The target was a STAS-like domain-containing protein from Clostridium, possibly just one domain of it. The site was largely helical, mixing leucines and isoleucines with polar side chains, and took in a short strand and an adjoining loop.

Target sequence: MEIMISDILQSDSAVSVNQGDVVYKQLFSEINLIKSQNTKEDIIIHFDNITDLTTAFLNNSIAKLFLNFDQEYLLSHLKFQGFTNKTHINLLKLSLSNAIIFTQSKEVN

Starting binder, a 65-residue minibinder: MTEEDVKKLVLERGFPELVENSGSIALKYFIRKFLEAKRNGESISEPEKELEELRRLLDRIVEEN

This is the structural model for those sequences.
């Protein structure tokens, strides 16, 4: 399954927490649908045409998924493509790093 | 070993994204892990392995094209 961030937002800017919530809700719904169908389908998230990107957006859209879905599932099925800006790649990798480390540190006795 | 030494090590391991934000949760985690290993007289090979595994994981799921 493929998702285009610019189409969801109807914008080339992905910068706000509110925009992050819009993308999160759609991803949440799509992931639950895929899991209900019991398929091993990957979710390919495209950042094509995005010219402005922030950690505020990424944390509230992508990283927030780690609060609601199993980390092993997400890391096995999410793929991110379409970047033409190295800075945007770095922002995503940072947001994912923080989510992964935060989730591991919440493993509690 | 200092925080700046750890930041240099992270850069040398090809993970510059992690040091670009000094307030990052992940960076603070690794700084603590490396400094604790050194303080305890332990090898830093375990935190280095953990860092490399994280870097490889992110390179697998995030494409540049």
């Amino acid at each position: 399954m493929e998702i285009m961030i610019s189409d969801i937002l109807q914008s080339d800017s992905a910068v706000s927490v509110n925009q992050g919530d819009v993308v999160y809700k759609q991803l949440f719904s799509e992931i639950n649908l895929i899991k209900s169908q019991n398929t091993k389908e990957d979710i390919i998230i495209h950042f094509d045409n995005i010219t402005d990107l922030t950690t505020a957006f990424l944390n509230n859209s992508i990283a927030k998924l780690f609060l609601n879905f199993d980390q092993e599932y997400l890391l096995s099925h999410l793929k991110f493509q379409g970047f033409t800006n190295k800075t945007h790649i770095n922002l995503l990798k940072l947001s994912l790093s923080n989510a992964i480390i935060f989730t591991q540190s919440k493993e509690v006795n | 070993m200092t925080e700046e030494d750890v930041k240099k090590l992270v850069l040398e391991r090809g993970f510059p994204e992690l040091v670009e934000n000094s307030g990052s949760i992940a960076l603070k985690y690794f700084i603590r892990k490396f400094l604790e290993a050194k303080r305890n007289g332990e090898s830093i090979s375990e935190p280095e392995k953990e860092l490399e595994e994280l870097r490889r994981l992110l390179d697998r799921i995030v494409e540049e094209n």

All structures and binding changes described here were computational predictions rather than experimental observations. Each candidate was made from, and compared with, the best design so far, called the template. Replacements were always in the binder.

The first candidate, S45E in helix 4, left predicted affinity essentially unchanged. Neither serine nor glutamate made steady contact with the target, so the added charge apparently had nothing to act on. The starting design remained the template.

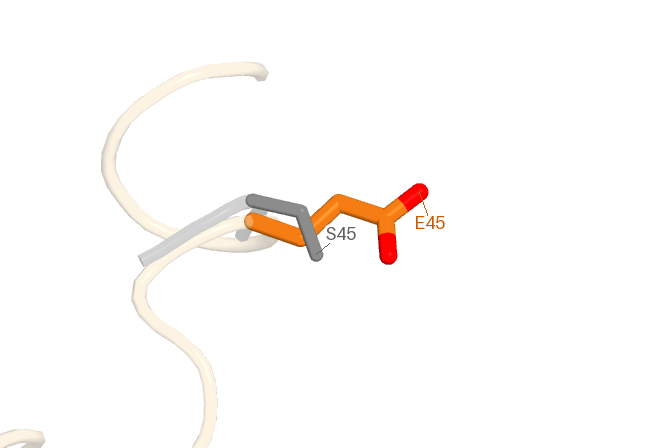
S45E, with no target residue near enough to draw; close-ups show old side chains in gray, new ones in orange and target residues in blue. These views use one predicted model apiece and draw its polar contacts as dashes; some don't hold up in repeat predictions, and the text doesn't count them.

With L18T, A26E, V62Y and E64V together, predicted affinity fell sharply. In the template, A26 of helix 3 lay against the target's S97, N98 and I101, while V62 in the C-terminal tail nestled among target F80, F83, L92 and K93. Larger side chains may have crowded either spot, and valine could not reproduce E64's salt bridge to target K86. The candidate could not be placed reliably, however, so these remained inferences.

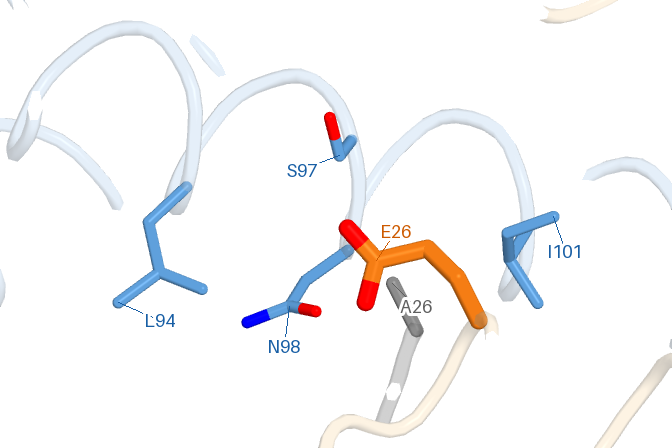
A26E beside target L94, S97, N98 and I101.

Combining I25R, A26S, R60W and N65Y was predicted to be very harmful. The backbones of binder I25 and A26 had hydrogen-bonded to target N98, whereas R60 and N65 had only grazed the target. Disturbing the start of helix 3 was a plausible cause, but no dependable binding geometry emerged to test it.

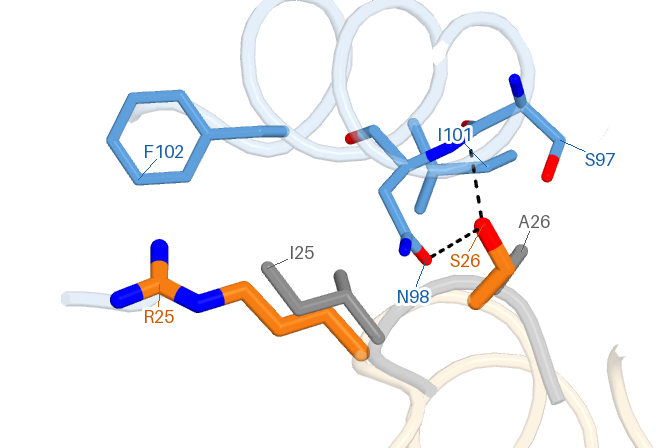
A26S and I25R near target S97, N98, I101 and F102.

The set E20Y, I25F and E64D left the modelled interface about as good as before. Tyrosine in helix 2 gave up E20's hydrogen bond to target N90. F25 kept the backbone bond to target N98 but packed against I101 and F102 instead, and D64 preserved the salt bridge to target K86. The changes were either minor or offset one another, and none was retained.

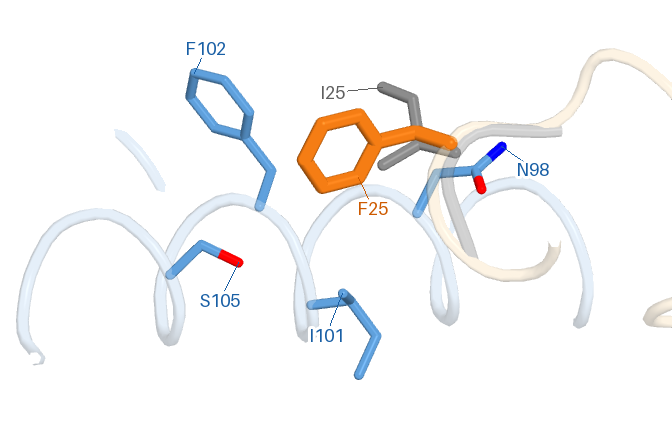
I25F with target N98, I101, F102 and S105.

Predicted affinity fell with L18Y, L57N and I61Y. Y18 in helix 2 reached target N90 and L94, and Y61, at the end of helix 4, settled among target F66, L74, L75, L78, F80 and L96. Yet N57 set a polar amide against target L75, and binder E17 lost its salt bridge to target K93. Those costs may have outweighed the extra packing.

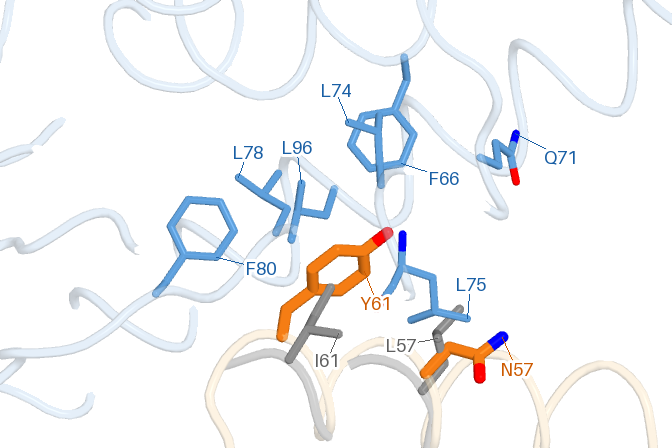
I61Y and L57N among target F66, Q71, L74, L75, L78, F80 and L96.

N21R, in the loop after helix 2, was predicted to be harmless. Arginine rested on target L94 as asparagine had, without finding a partner for its charge. Binder R60 gained a hydrogen bond to the backbone of target L75, but with no net benefit the template stayed.

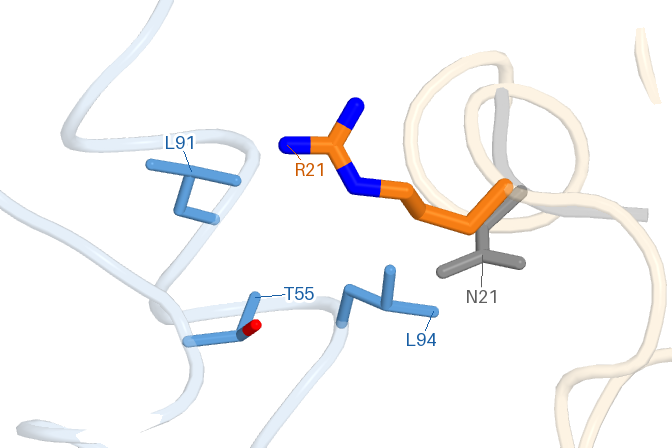
N21R near target T55, L91 and L94.

The modelled interface deteriorated greatly with I25F, Y29F and L51F. In helix 3, F25 again met target I101 and F102, and F29 kept tyrosine's contact with I101 while adding S105. Position 51 in helix 4 stayed clear of the target. Binder E17 lost its salt bridge, but the contacts hardly explained so large a decline. Since I25F had appeared in a neutral candidate, suspicion fell on the other replacements or the combination.

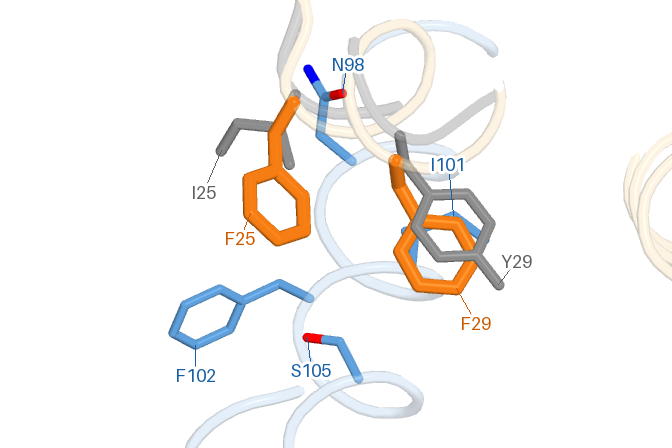
I25F and Y29F facing target N98, I101, F102 and S105.

Predicted affinity rose with F15M, in the loop before helix 2. Both side chains merely brushed target S97. Nearby, binder E17 gained packing on target L94 and lost its salt bridge to K93, so that bridge was evidently dispensable. The flexible methionine may have let this region settle differently, though the contacts gave no clear reason. This candidate became the template.

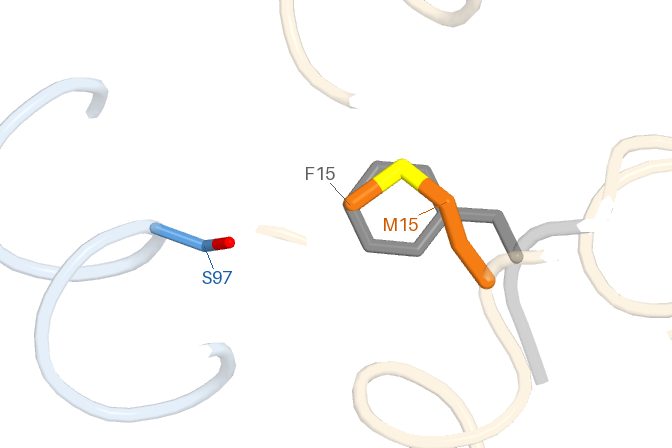
F15M next to target S97.

L54K in helix 4 was predicted to be harmful. Leucine had covered target S97, I100 and I101, whereas lysine reached only I100, and binder A26 also lost touch with I101. A charged side chain was probably a poor cover for these adjacent isoleucines, and L54 stayed.

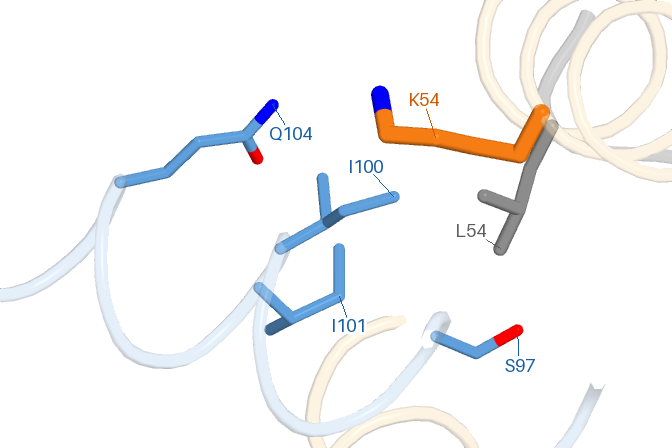
L54K against target S97, I100, I101 and Q104.

L54I, L58F, D59G and N65D brought a steep fall in predicted affinity. In the template's helix 4, L54 and L58 lay along the target helix, L58 against K93 and L96, while D59 paired with target K93. Reshaping both leucines and introducing a helix-weakening glycine could have upset that face, but the model found no trustworthy arrangement of the complex.

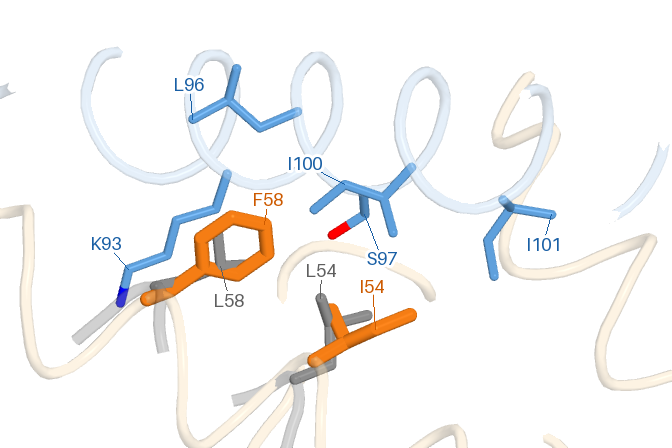
L58F and L54I alongside target K93, L96, S97, I100 and I101.

N21Y alone made no appreciable difference to predicted affinity. The ring packed on target L91 and L94, where asparagine had only skimmed L94, but binder L54 lost contact with target I101. The gain and loss may have cancelled, and the template was unchanged.

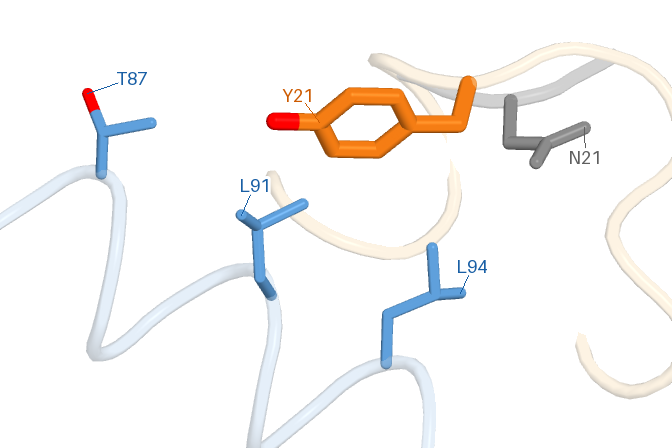
N21Y beside target T87, L91 and L94.

With L58A, D59F and E64K, the modelled interface deteriorated severely. Alanine gave up the packing on target K93 and L96, phenylalanine lost the salt bridge to K93, and K64 made no steady contact where glutamate had paired with target K86 and K93. The backbone hydrogen bonds from binder I61 and E63 to target F80 vanished too. Removing both hydrophobic bulk and complementary charge probably loosened the whole tail.

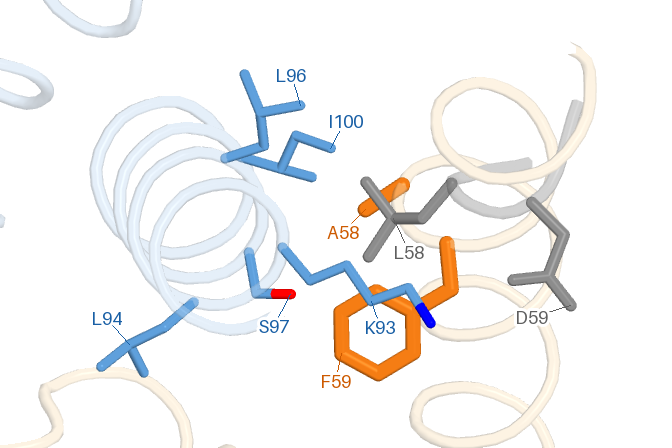
L58A and D59F near target K93, L94, L96, S97 and I100.

Predicted affinity dropped with L57F in helix 4. Phenylalanine contacted target L75 as leucine had, and binder N65 even gained a backbone hydrogen bond to target F83. The contacts did not account for the decline, although a rigid ring may have fitted less well than an aliphatic chain.

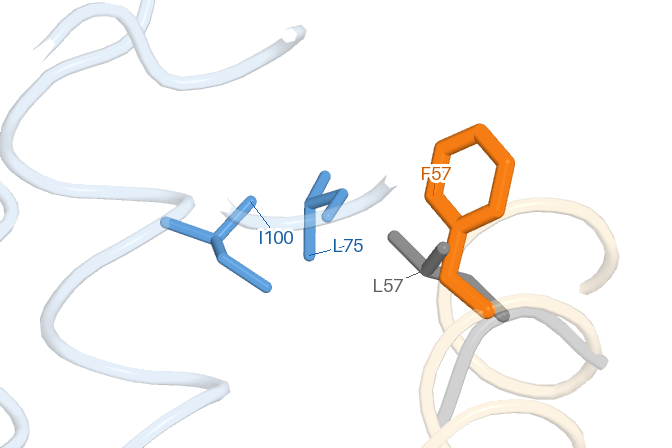
L57F with target L75 and I100.

A26D was predicted to be strongly harmful. Aspartate kept alanine's neighbours and hydrogen-bonded to target S97 and the backbone of N98, but binder I25 lost both its backbone bond and its packing to N98. Forcing a larger, charged group into this close approach probably cost more than the new bonds returned.

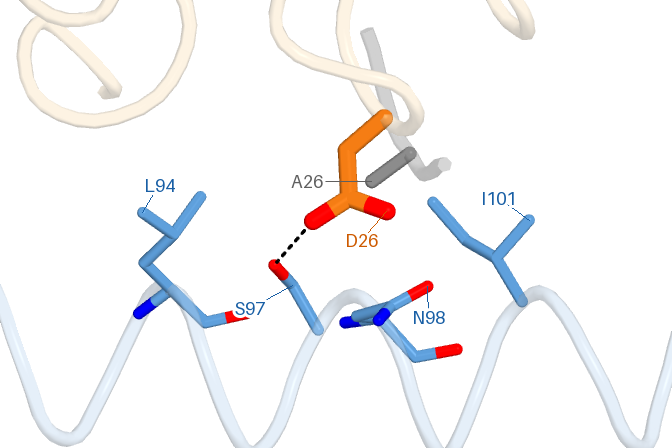
A26D against target L94, S97, N98 and I101.

Predicted affinity also fell a long way with A26V, F30R, I61V and V62S. Binder A26 and F30 had packed on target I101, I61 on L75, and V62 on F83, L92 and K93. With no reliable complex, the cause could not be isolated, but every candidate that replaced A26 had fared very poorly, suggesting little room there.

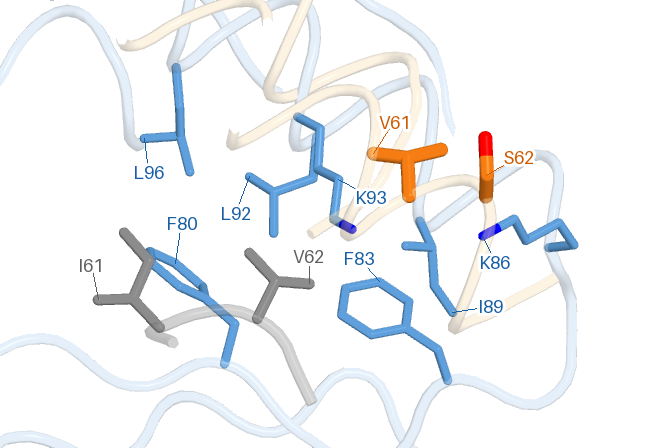
I61V and V62S, overlaid on the template's pose, with target F80, F83, K86, I89, L92, K93 and L96.

The modelled interface improved with N21Y, L57I and I61M. Y21 again covered target L91 and L94, and I57 kept the contact with L75. M61 preserved the backbone bond to target F80 while extending its packing from L75 to F80 and L96. Methionine plausibly suited this hydrophobic hollow, and N21Y alone had been neutral, but no replacement could claim sole credit. All three entered the template.

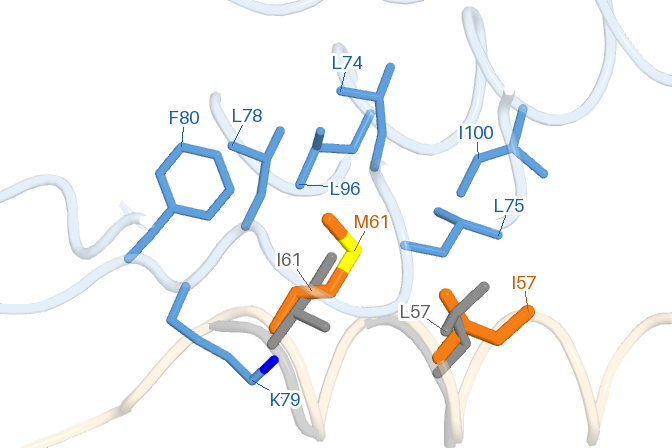
I61M and L57I among target L74, L75, L78, K79, F80, L96 and I100.

Y21A, F30Y and E63Q together lowered predicted affinity. Alanine surrendered most of the packing on target L91 and L94, and Q63 kept the backbone bond to target F80 but lost the hydrogen bond to Q81. These losses may have outweighed Y30's closer contact with target I101, and the candidate was set aside.

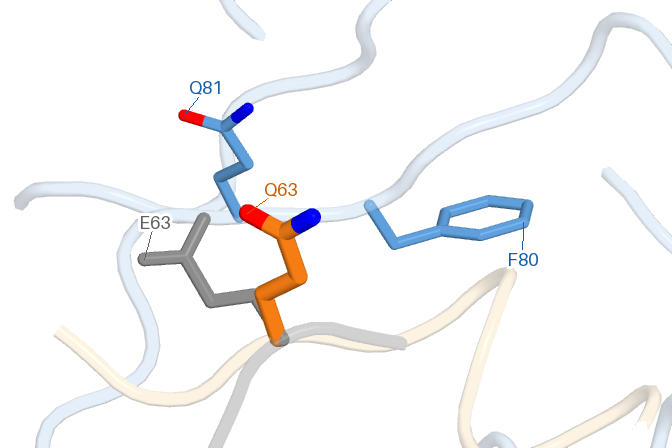
E63Q beside target F80 and Q81.

L9I, L11I, R56K and L58I were predicted to be helpful. Positions 9 and 11 in helix 1 and 56 in helix 4 made no steady target contact. I58 packed on target K93 and L96 like leucine, while binder V62 lost contact with target F80 and F83. The contacts left the gain unexplained, though subtle repacking within the binder was possible. All four were kept.

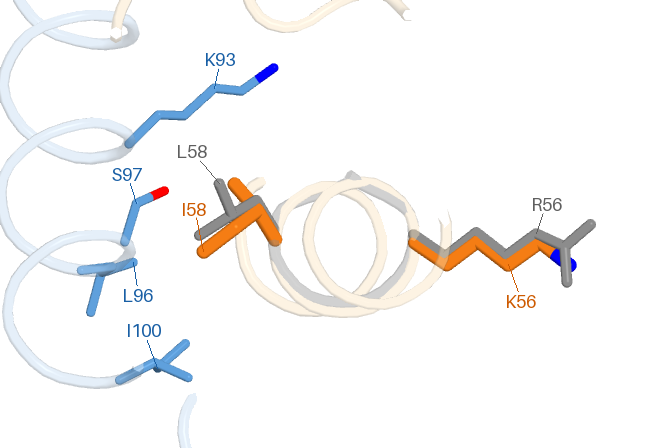
L58I and R56K near target K93, L96, S97 and I100.

That candidate was the best of the run, with a confidently modelled interface and far higher predicted affinity than the start. It carried L9I, L11I, F15M, N21Y, R56K, L57I, L58I and I61M.

Final binder: MTEEDVKKIVIERGMPELVEYSGSIALKYFIRKFLEAKRNGESISEPEKELEELRKIIDRMVEEN

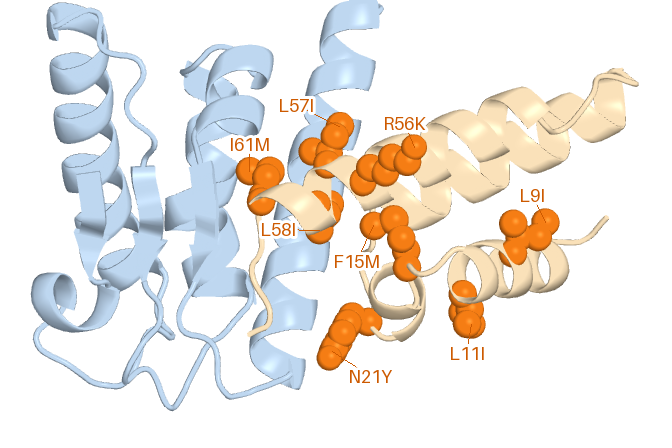
The final complex, with the target pale blue, the binder pale orange and side chains differing from the start as orange spheres.

Overall, the predictions favored an aliphatic face on binder helix 4: leucine at 54 over target I100 and I101, isoleucine at 57 against L75, isoleucine at 58 against K93 and L96, and methionine at 61 reaching L75, L78 and F80. In helix 3, they favored alanine at 26, allowing the backbone at 25 and 26 to hydrogen-bond to target N98, with aromatic residues at 29 and 30 on I101. The best design also kept backbone bonds from 61 and 63 to target F80, valine at 62 on L92, and acidic residues at 59 and 64 facing K93. Methionine was preferred over phenylalanine at 15, while 21 tolerated several side chains.

The predictions most clearly disfavored aspartate at 26, lysine at 54 and phenylalanine at 57. Combined replacements also cautioned against any larger residue at 26, or against removing the bulk at 58 along with the nearby acidic side chains. Added contacts alone did not reliably raise predicted affinity, and the better designs preserved the backbone hydrogen bonds at both target N98 and F80.